Q: How does a small protein cover a greasy helical surface while accommodating the charged side chains around it? That is the problem at this site on bacterial cyclic pyranopterin monophosphate synthase.

The target sequence is MNEFNQSDSATLTHLDAEGRANMVDVSEKDPTNREAQAQAWIRMQPATLKLIQQNGHPKGDVFAVARIAGIMAAKKTHELIPLCHPLMLSAIHIELQAIEPDRIRIVSTCRLNGRTGVELEALTAASVAALTIYDMCKAVDRGMIIENIQLLRKHGGKSGNFEASVAQ

The starting design, a 70-residue minibinder, is MLEEELAKAYEVALAYVRERYGDDVELVLSTPAIQNGNLHVAYVFKLPDGRKLFVNVVDGEIKDAFEVKL

Structure prediction before any mutation:
């Protein structure tokens, strides 16, 4: 189901791009609230997922370590992507969900108040969280596949909102 | 109620680190999550010598702790 996110954008009398042009007739480039959400999936053998879920994985709590790694990666995206400038992210959130029988879905959300979007930071966070799961579990499942790294949505900025169609 | 559980988790993690490494530690980040109905809070602390420690608190108790390269 594809939904245009209408939580706040339509009510900004100065925003929906067109109707908001008169408020933005001031050609000043003011910072705006920017948010982006991205996903990654990692597919594995069912036994590997079961091991992760049992909290007894030999390398510790896989989800907790992956969350930390993703958060730090979002903050360091400018060190990895040559044309990306440093950003002061105001919030970074990473959700990991076991999807039976054989996958983990990772969803990252990044926010800032600023003049540039945070799509790349969200994508980087989800990707590095997935890489971290791979690294922790590779001794028991070297064949894991990271897939479907994708921007899910973005809000804010002059280009407007974006909402992806996501297959299950 | 959740705020109380988060405060308790932090106190447990901080006490753990201070007991083993001394009082001069800095919290770098924390990330709470609900996993299988339980509150997991992961912390990263920075020591004076630059080492960083991962500490994971689950339902108010230390679950894992080890050095990380962040």
């Amino acid at each position: 189901m594809n939904e245009f996110n209408q939580s706040d954008s339509a009510t900004l009398t100065h925003l929906d791009a067109e109707g908001r042009a008169n408020m933005v007739d001031v050609s000043e480039k003011d910072p705006t609230n920017r948010e982006a959400q991205a996903q990654a999936w990692i597919r594995m053998q069912p036994a590997t997922l079961k091991l992760i879920q049992q909290n007894g994985h030999p390398k510790g709590d896989v989800f907790a370590v992956a969350r930390i790694a993703g958060i730090m990666a979002a903050k360091k995206t400018h060190e990895l992507i040559p044309l990306c400038h440093p950003l002061m992210l105001s919030a970074i959130h990473i959700e990991l969900q076991a999807i039976e029988p054989d996958r983990i879905r990772i969803v990252s959300t990044c926010r800032l108040n600023g003049r540039t979007g945070v799509e790349l930071e969200a994508l980087t966070a989800a990707s590095v969280a997935a890489l971290t799961i791979y690294d922790m579990c590779k001794a028991v499942d070297r064949g894991m596949i990271i897939e479907n790294i994708q921007l899910l949505r973005k809000h804010g900025g002059k280009s407007g909102n974006f909402e992806a169609s996501v297959a299950q | 109620m959740l705020e109380e559980e988060l405060a308790k988790a932090y106190e447990v993690a901080l006490a753990y680190v201070r007991e083993r490494y001394g009082d001069d530690v800095e919290l770098v980040l924390s990330t709470p999550a609900i996993q299988n109905g339980n509150l997991h809070v992961a912390y990263v602390f920075k020591l004076p010598d630059g080492r960083k420690l991962f500490v994971n608190v689950v339902d108010g108790e230390i679950k894992d702790a080890f050095e990380v390269k962040l």

A: All structures and changes in binding here are predictions, not measurements. The binder lays a sheet across the site. Its L29, T31, A42, V44 and F54 surround target I68, and its L70 rests on target M72. Binder T31 and Q35 hydrogen-bond to target R67, while binder H40, N56 and D64 hydrogen-bond to target D61, the last through that residue's backbone.

Q: Each variant mutates the template, the best binder so far. Do A42W, F66Y and L70W improve, impair or maintain binding?

A: They likely impair it severely, and no reliable binding pose emerges. A42 normally sits against target I68 and L70 against target M72. Tryptophan may be too bulky there, though the mutations cannot be judged separately.

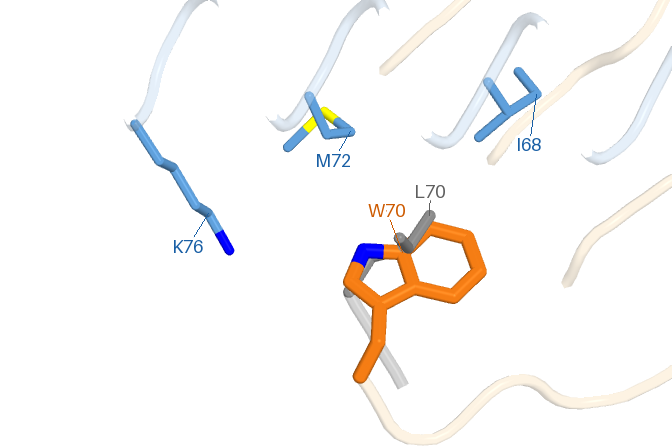
L70W is laid onto the template's pose near target I68, M72 and K76, with the old side chain gray, the new one orange and target residues blue. Throughout, dashed lines are the polar contacts of just the one model drawn; the text follows the consensus of the predictions, so the two can differ.

Q: Is the E3K, T31S, N38D variant a poorer binder than the template?

A: No, it is predicted to bind better and becomes the template. Serine gives up threonine's packing on target I68 and I71, but keeps the hydrogen bond to R67 and adds a backbone one. Losing the methyl may let the strand settle closer. Binder positions 3 and 38 make no lasting contact, though they could contribute indirectly.

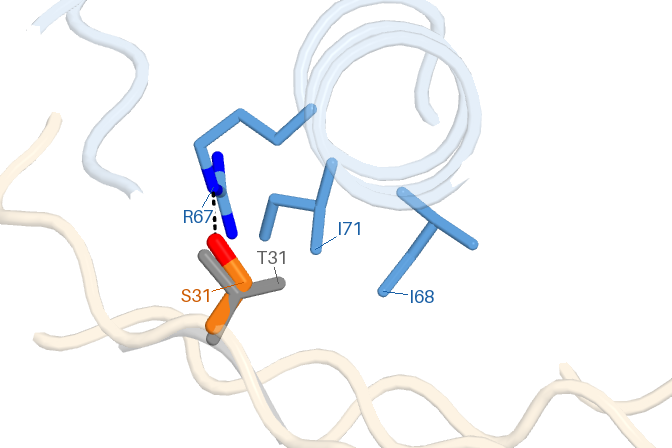
T31S is shown with target R67, I68 and I71.

Q: Do F54R, N56S and D64R weaken or strengthen the association?

A: They are predicted to weaken it greatly, leaving no dependable pose. F54 covers target A64, V65 and I68, a nonpolar patch that probably suits arginine poorly. Serine may also fall short of N56's hydrogen bond to target D61.

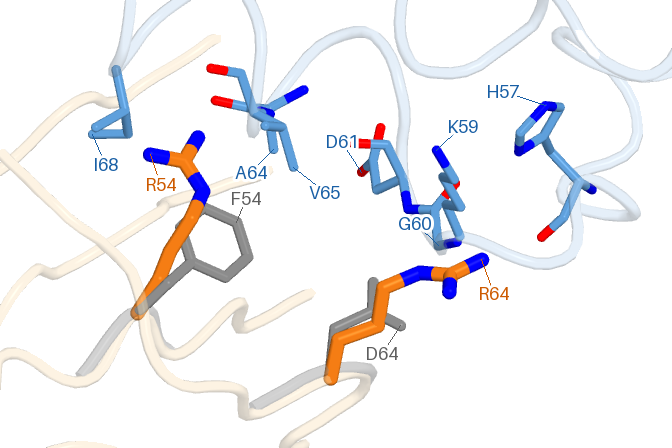
F54R and D64R are overlaid on the template's pose near target D61, A64, V65 and I68.

Q: Do V28Q, P32Q and D64Q give the target a stronger partner?

A: No, a weaker one is predicted. Q64 removes a negative charge beside target D61 and rests on G60, but the binder shifts. Its positions 28 and 32 still only graze the target. These contacts don't clearly explain the loss.

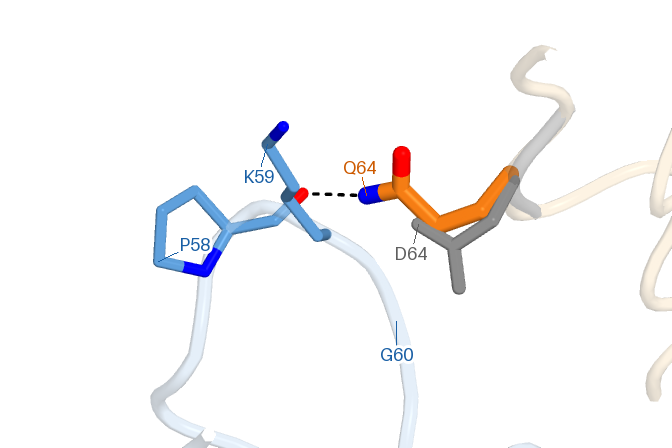
D64Q appears near target P58, K59 and G60, with the old binder laid onto the new pose.

Q: Would V28I, S31A and F54Y hurt how the binder sticks?

A: Yes, they're predicted to hurt. Y54 covers the same patch as phenylalanine, and I28 stays peripheral. A31 touches target I68 but loses serine's hydrogen bonds to R67, a plausible cause.

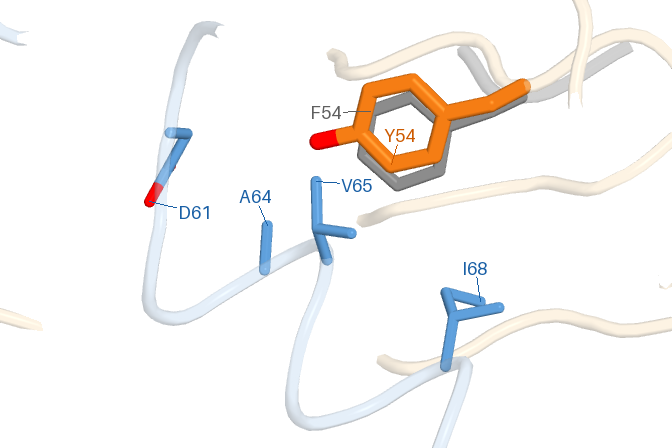
F54Y is shown with target D61, A64, V65 and I68.

Q: Is the P32Y, V44I, F66Y variant expected to keep, gain or lose binding?

A: It is expected to lose a great deal. Y66 gains a hydrogen bond to the backbone of target K59, and I44 still meets target I68. However, binder S31 loses its backbone bond to target R67, and F54 leaves target I68, suggesting that added bulk disturbs the fit.

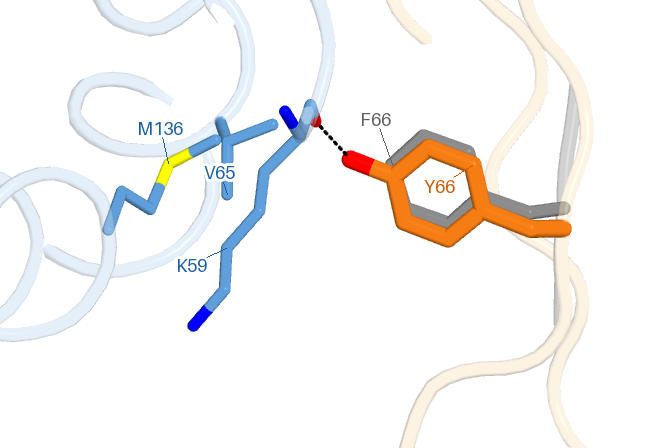
F66Y is shown with target K59, V65 and M136.

Q: What is the estimate for S31N, F54I and F66A: improved, impaired or maintained binding?

A: Heavily impaired, in the prediction, with a different pose. N31 abandons target R67 for I71 and the backbone of I92. I54 keeps phenylalanine's partners, while A66 meets target D61. Smaller side chains in place of the rings may seat the sheet differently.

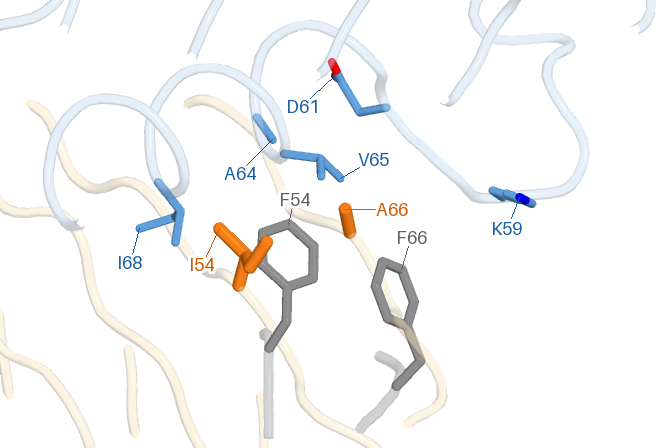
F54I and F66A are shown with target K59, D61, A64, V65 and I68.

Q: Do P32Y, N56K and D64R make a poorer binder?

A: Yes, a far poorer one is predicted, with no trustworthy pose. Positive charges might seem suited to target D61, but these long side chains may not fit where N56 makes its hydrogen bond and D64 lies alongside. P32Y could also contribute.

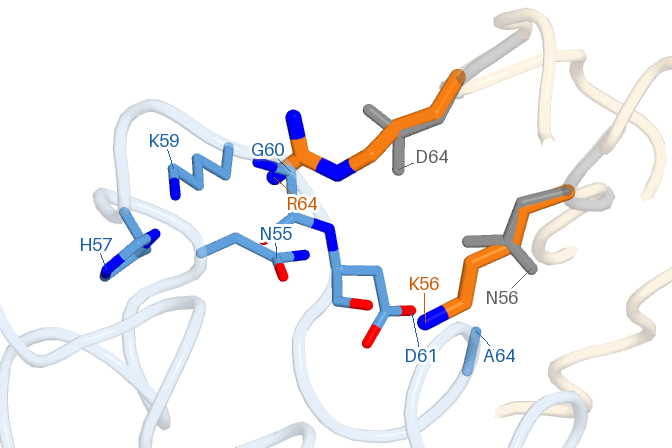
D64R and N56K are overlaid on the template's pose near target K59, G60 and D61.

Q: Do S31T, A33S and A65L strengthen or weaken the association?

A: They are expected to weaken it sharply, and the binder cannot be placed reliably. S31 and A33 both engage target R67, so an extra methyl and hydroxyl may crowd it. Binder A65 has no stable contact in the template.

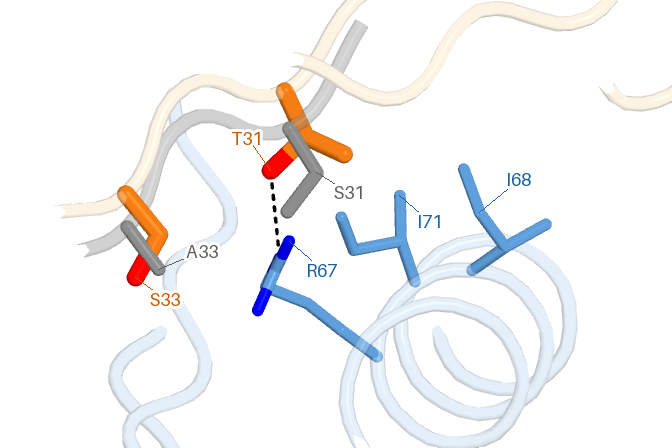
S31T and A33S are shown with target R67, I68 and I71.

Q: Does the target get a stronger partner from S31T, P32F and Q35R?

A: No, a much weaker one is predicted. R35 forms a salt bridge with target D61 and stays against F63, while F32 only brushes target R67. Binder positions 31 and 35 both stop hydrogen-bonding to R67, which may outweigh the new bridge.

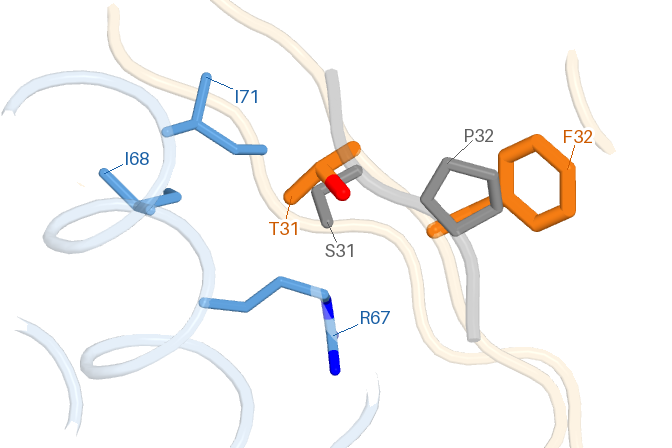
S31T and P32F are shown with target R67, I68 and I71.

Q: Would L27V, S31T and A33S hurt binding?

A: Yes, they're predicted to hurt badly, with no convincing pose. L27 has no persistent target contact. The same pair of mutations beside target R67 now fares poorly with a different companion, which casts suspicion on the pair.

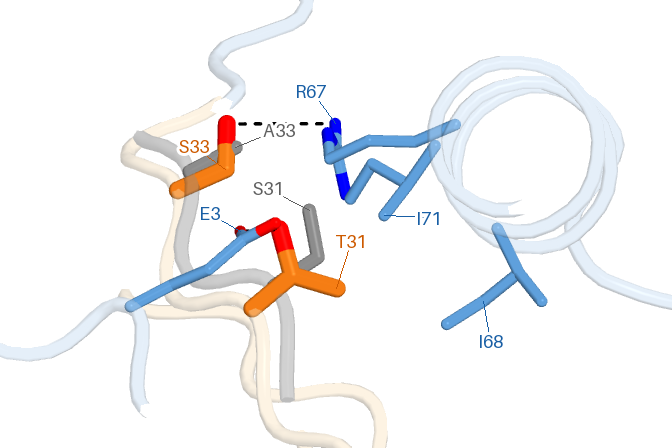
S31T and A33S are shown with target E3, R67, I68 and I71.

Q: Should the L29I, K52H, D64S variant keep, gain or lose binding?

A: It is predicted to gain, and becomes the template. I29 reaches target I71 as well as I68 and M72, and S64 removes the like charge beside target D61. Either could help, while H52 makes no regular contact. Binder Q35 takes over from N56 in hydrogen-bonding to D61, A42 gains target A64, and F66 settles against target K59.

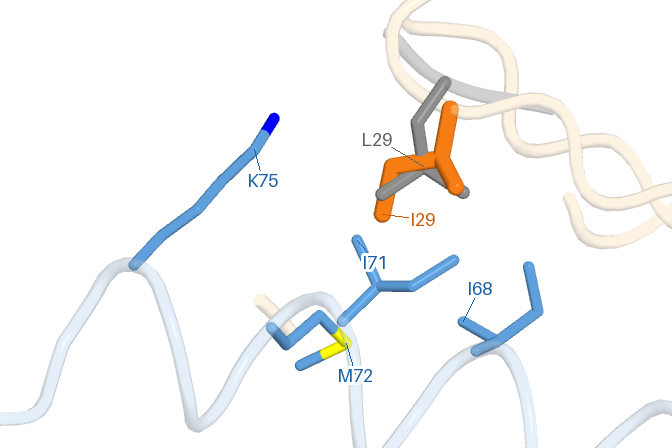
L29I is shown with target I68, I71, M72 and K75.

Q: Are S31L, A33K and N56R likely to improve, impair or maintain binding?

A: They are predicted to impair it greatly, leaving the pose unresolved. Leucine lacks the hydroxyl that S31 offers target R67, and K33 puts a positive charge beside that arginine. Both seem unfavorable, though N56R may share the blame.

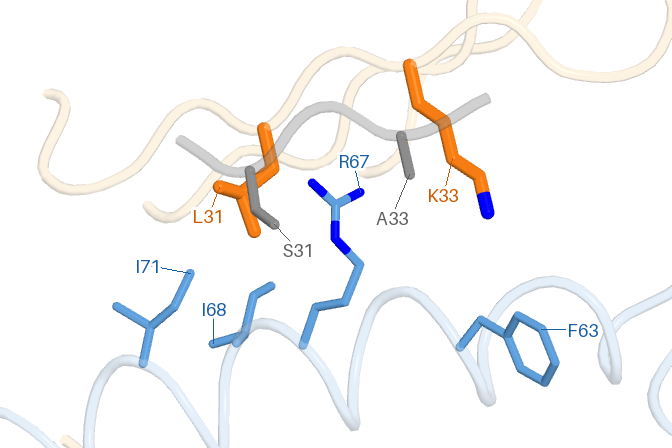
S31L and A33K are shown with target F63, R67, I68 and I71.

Q: Is the S31T, A33S, Q35E variant a poorer binder?

A: Yes, far poorer by prediction. Target R67 gains a salt bridge from E35 and a hydrogen bond from S33, but loses its bonds to binder position 31. The pose shifts, position 35 leaves target F63, and both it and H40 lose their bonds to target D61. Pairing charges apparently doesn't compensate.

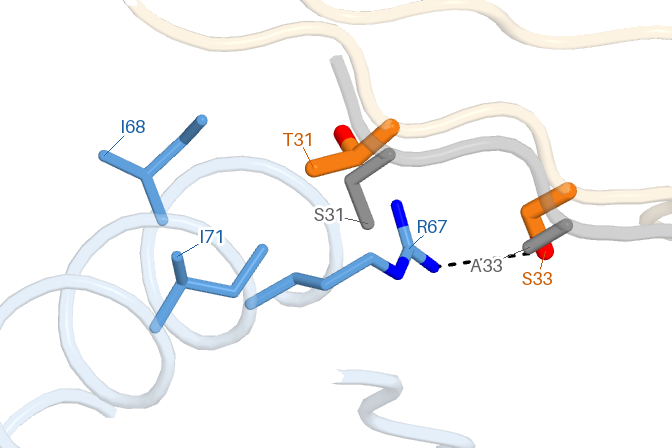
S31T and A33S appear beside target R67, I68 and I71.

Q: Do S31T, A33S and F66W weaken or strengthen the association?

A: The computed association is much weaker. Yet T31 keeps the hydrogen bonds to target R67, S33 still lies against it, and W66 adds contact with target V65. Binder Q35 loses its bond to target D61, but the contacts hardly explain so large a drop.

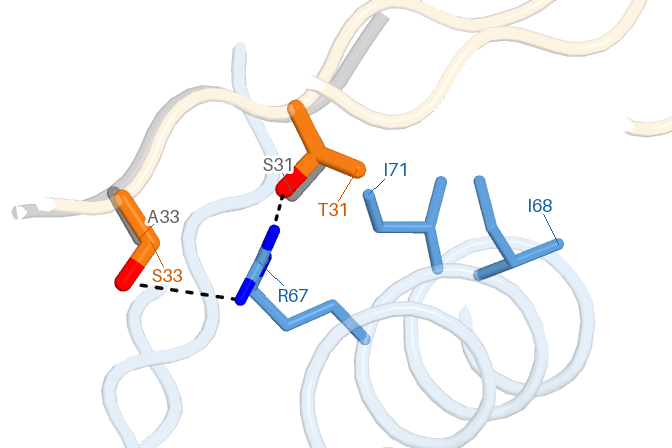
S31T and A33S are drawn with target R67, I68 and I71.

Q: Do N36H, A42G and L70M give the target a stronger partner?

A: No, a far weaker one is expected. Glycine loses most of A42's contact with target A64 and I68, perhaps leaving a hollow. Binder S31's backbone bond to target R67 and Q35's bond to target D61 also disappear. M70 stays on target M72, and H36 makes no lasting contact.

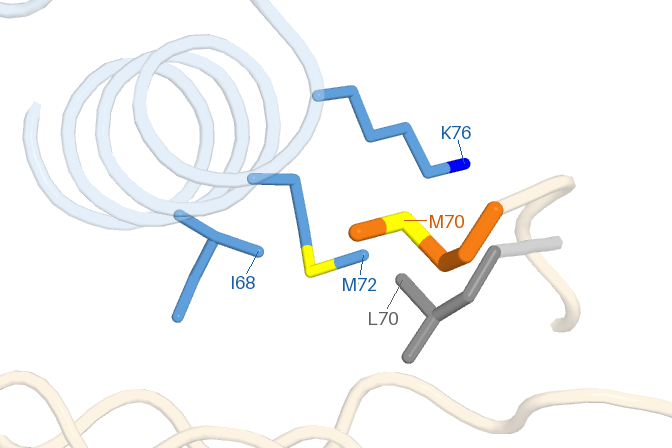
L70M is shown with target I68, M72 and K76.

Q: Would M1D, V12T and L70M hurt how the binder sticks?

A: No, they're actually predicted to help, and all are kept. As the pose shifts, M70 stays on target M72 and adds a backbone hydrogen bond to K76, although Q35 loses target D61 and F66 loses its packing on target K59. D1 and T12 have no consistent contacts, and no mutation earns sole credit. L70M's presence here makes A42G a likelier cause of the previous loss.

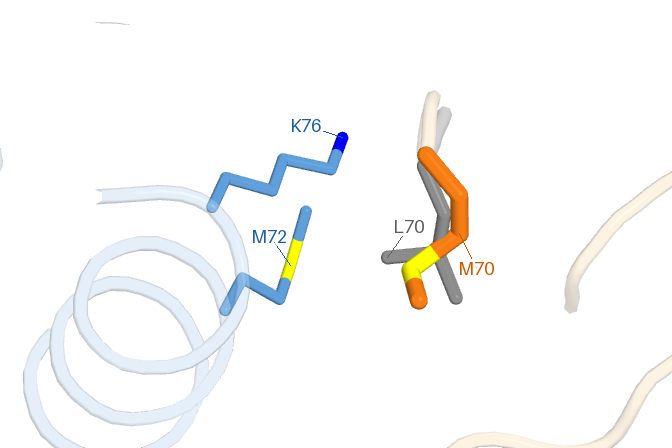
L70M is shown with target M72 and K76.

Q: Which design is best overall?

A: This last one, with a confidently modelled interface and far better predicted binding than the start. It carries M1D, E3K, V12T, L29I, T31S, N38D, K52H, D64S and L70M.

Its sequence is DLKEELAKAYETALAYVRERYGDDVELVISSPAIQNGDLHVAYVFKLPDGRHLFVNVVDGEIKSAFEVKM

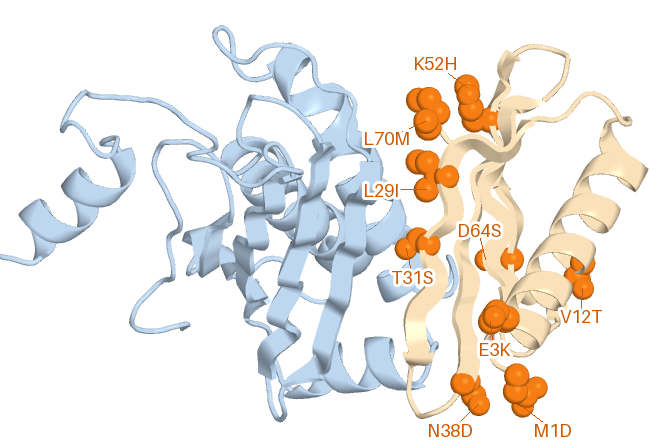
The final complex shows the target in pale blue and the binder in pale orange, with side chains that differ from the start as orange spheres.

Q: What does this target want from a binder?

A: The predictions favor a close-fitting nonpolar surface around target I68, made of binder I29, A42, V44 and F54, with M70 against target M72. Beside target R67 they favor a small hydrogen-bonding S31, a compact A33 and a neutral Q35 that also covers target F63. Near target D61 they favor hydrogen bonding from H40 and a small, uncharged residue at binder position 64.

Because the mutations come in groups, each preference is an inference. The predictions argue against enlarging binder positions 31 to 33, charging position 35, putting glycine or tryptophan at 42, replacing the phenylalanines at 54 and 66, or placing long positive side chains at 56 and 64.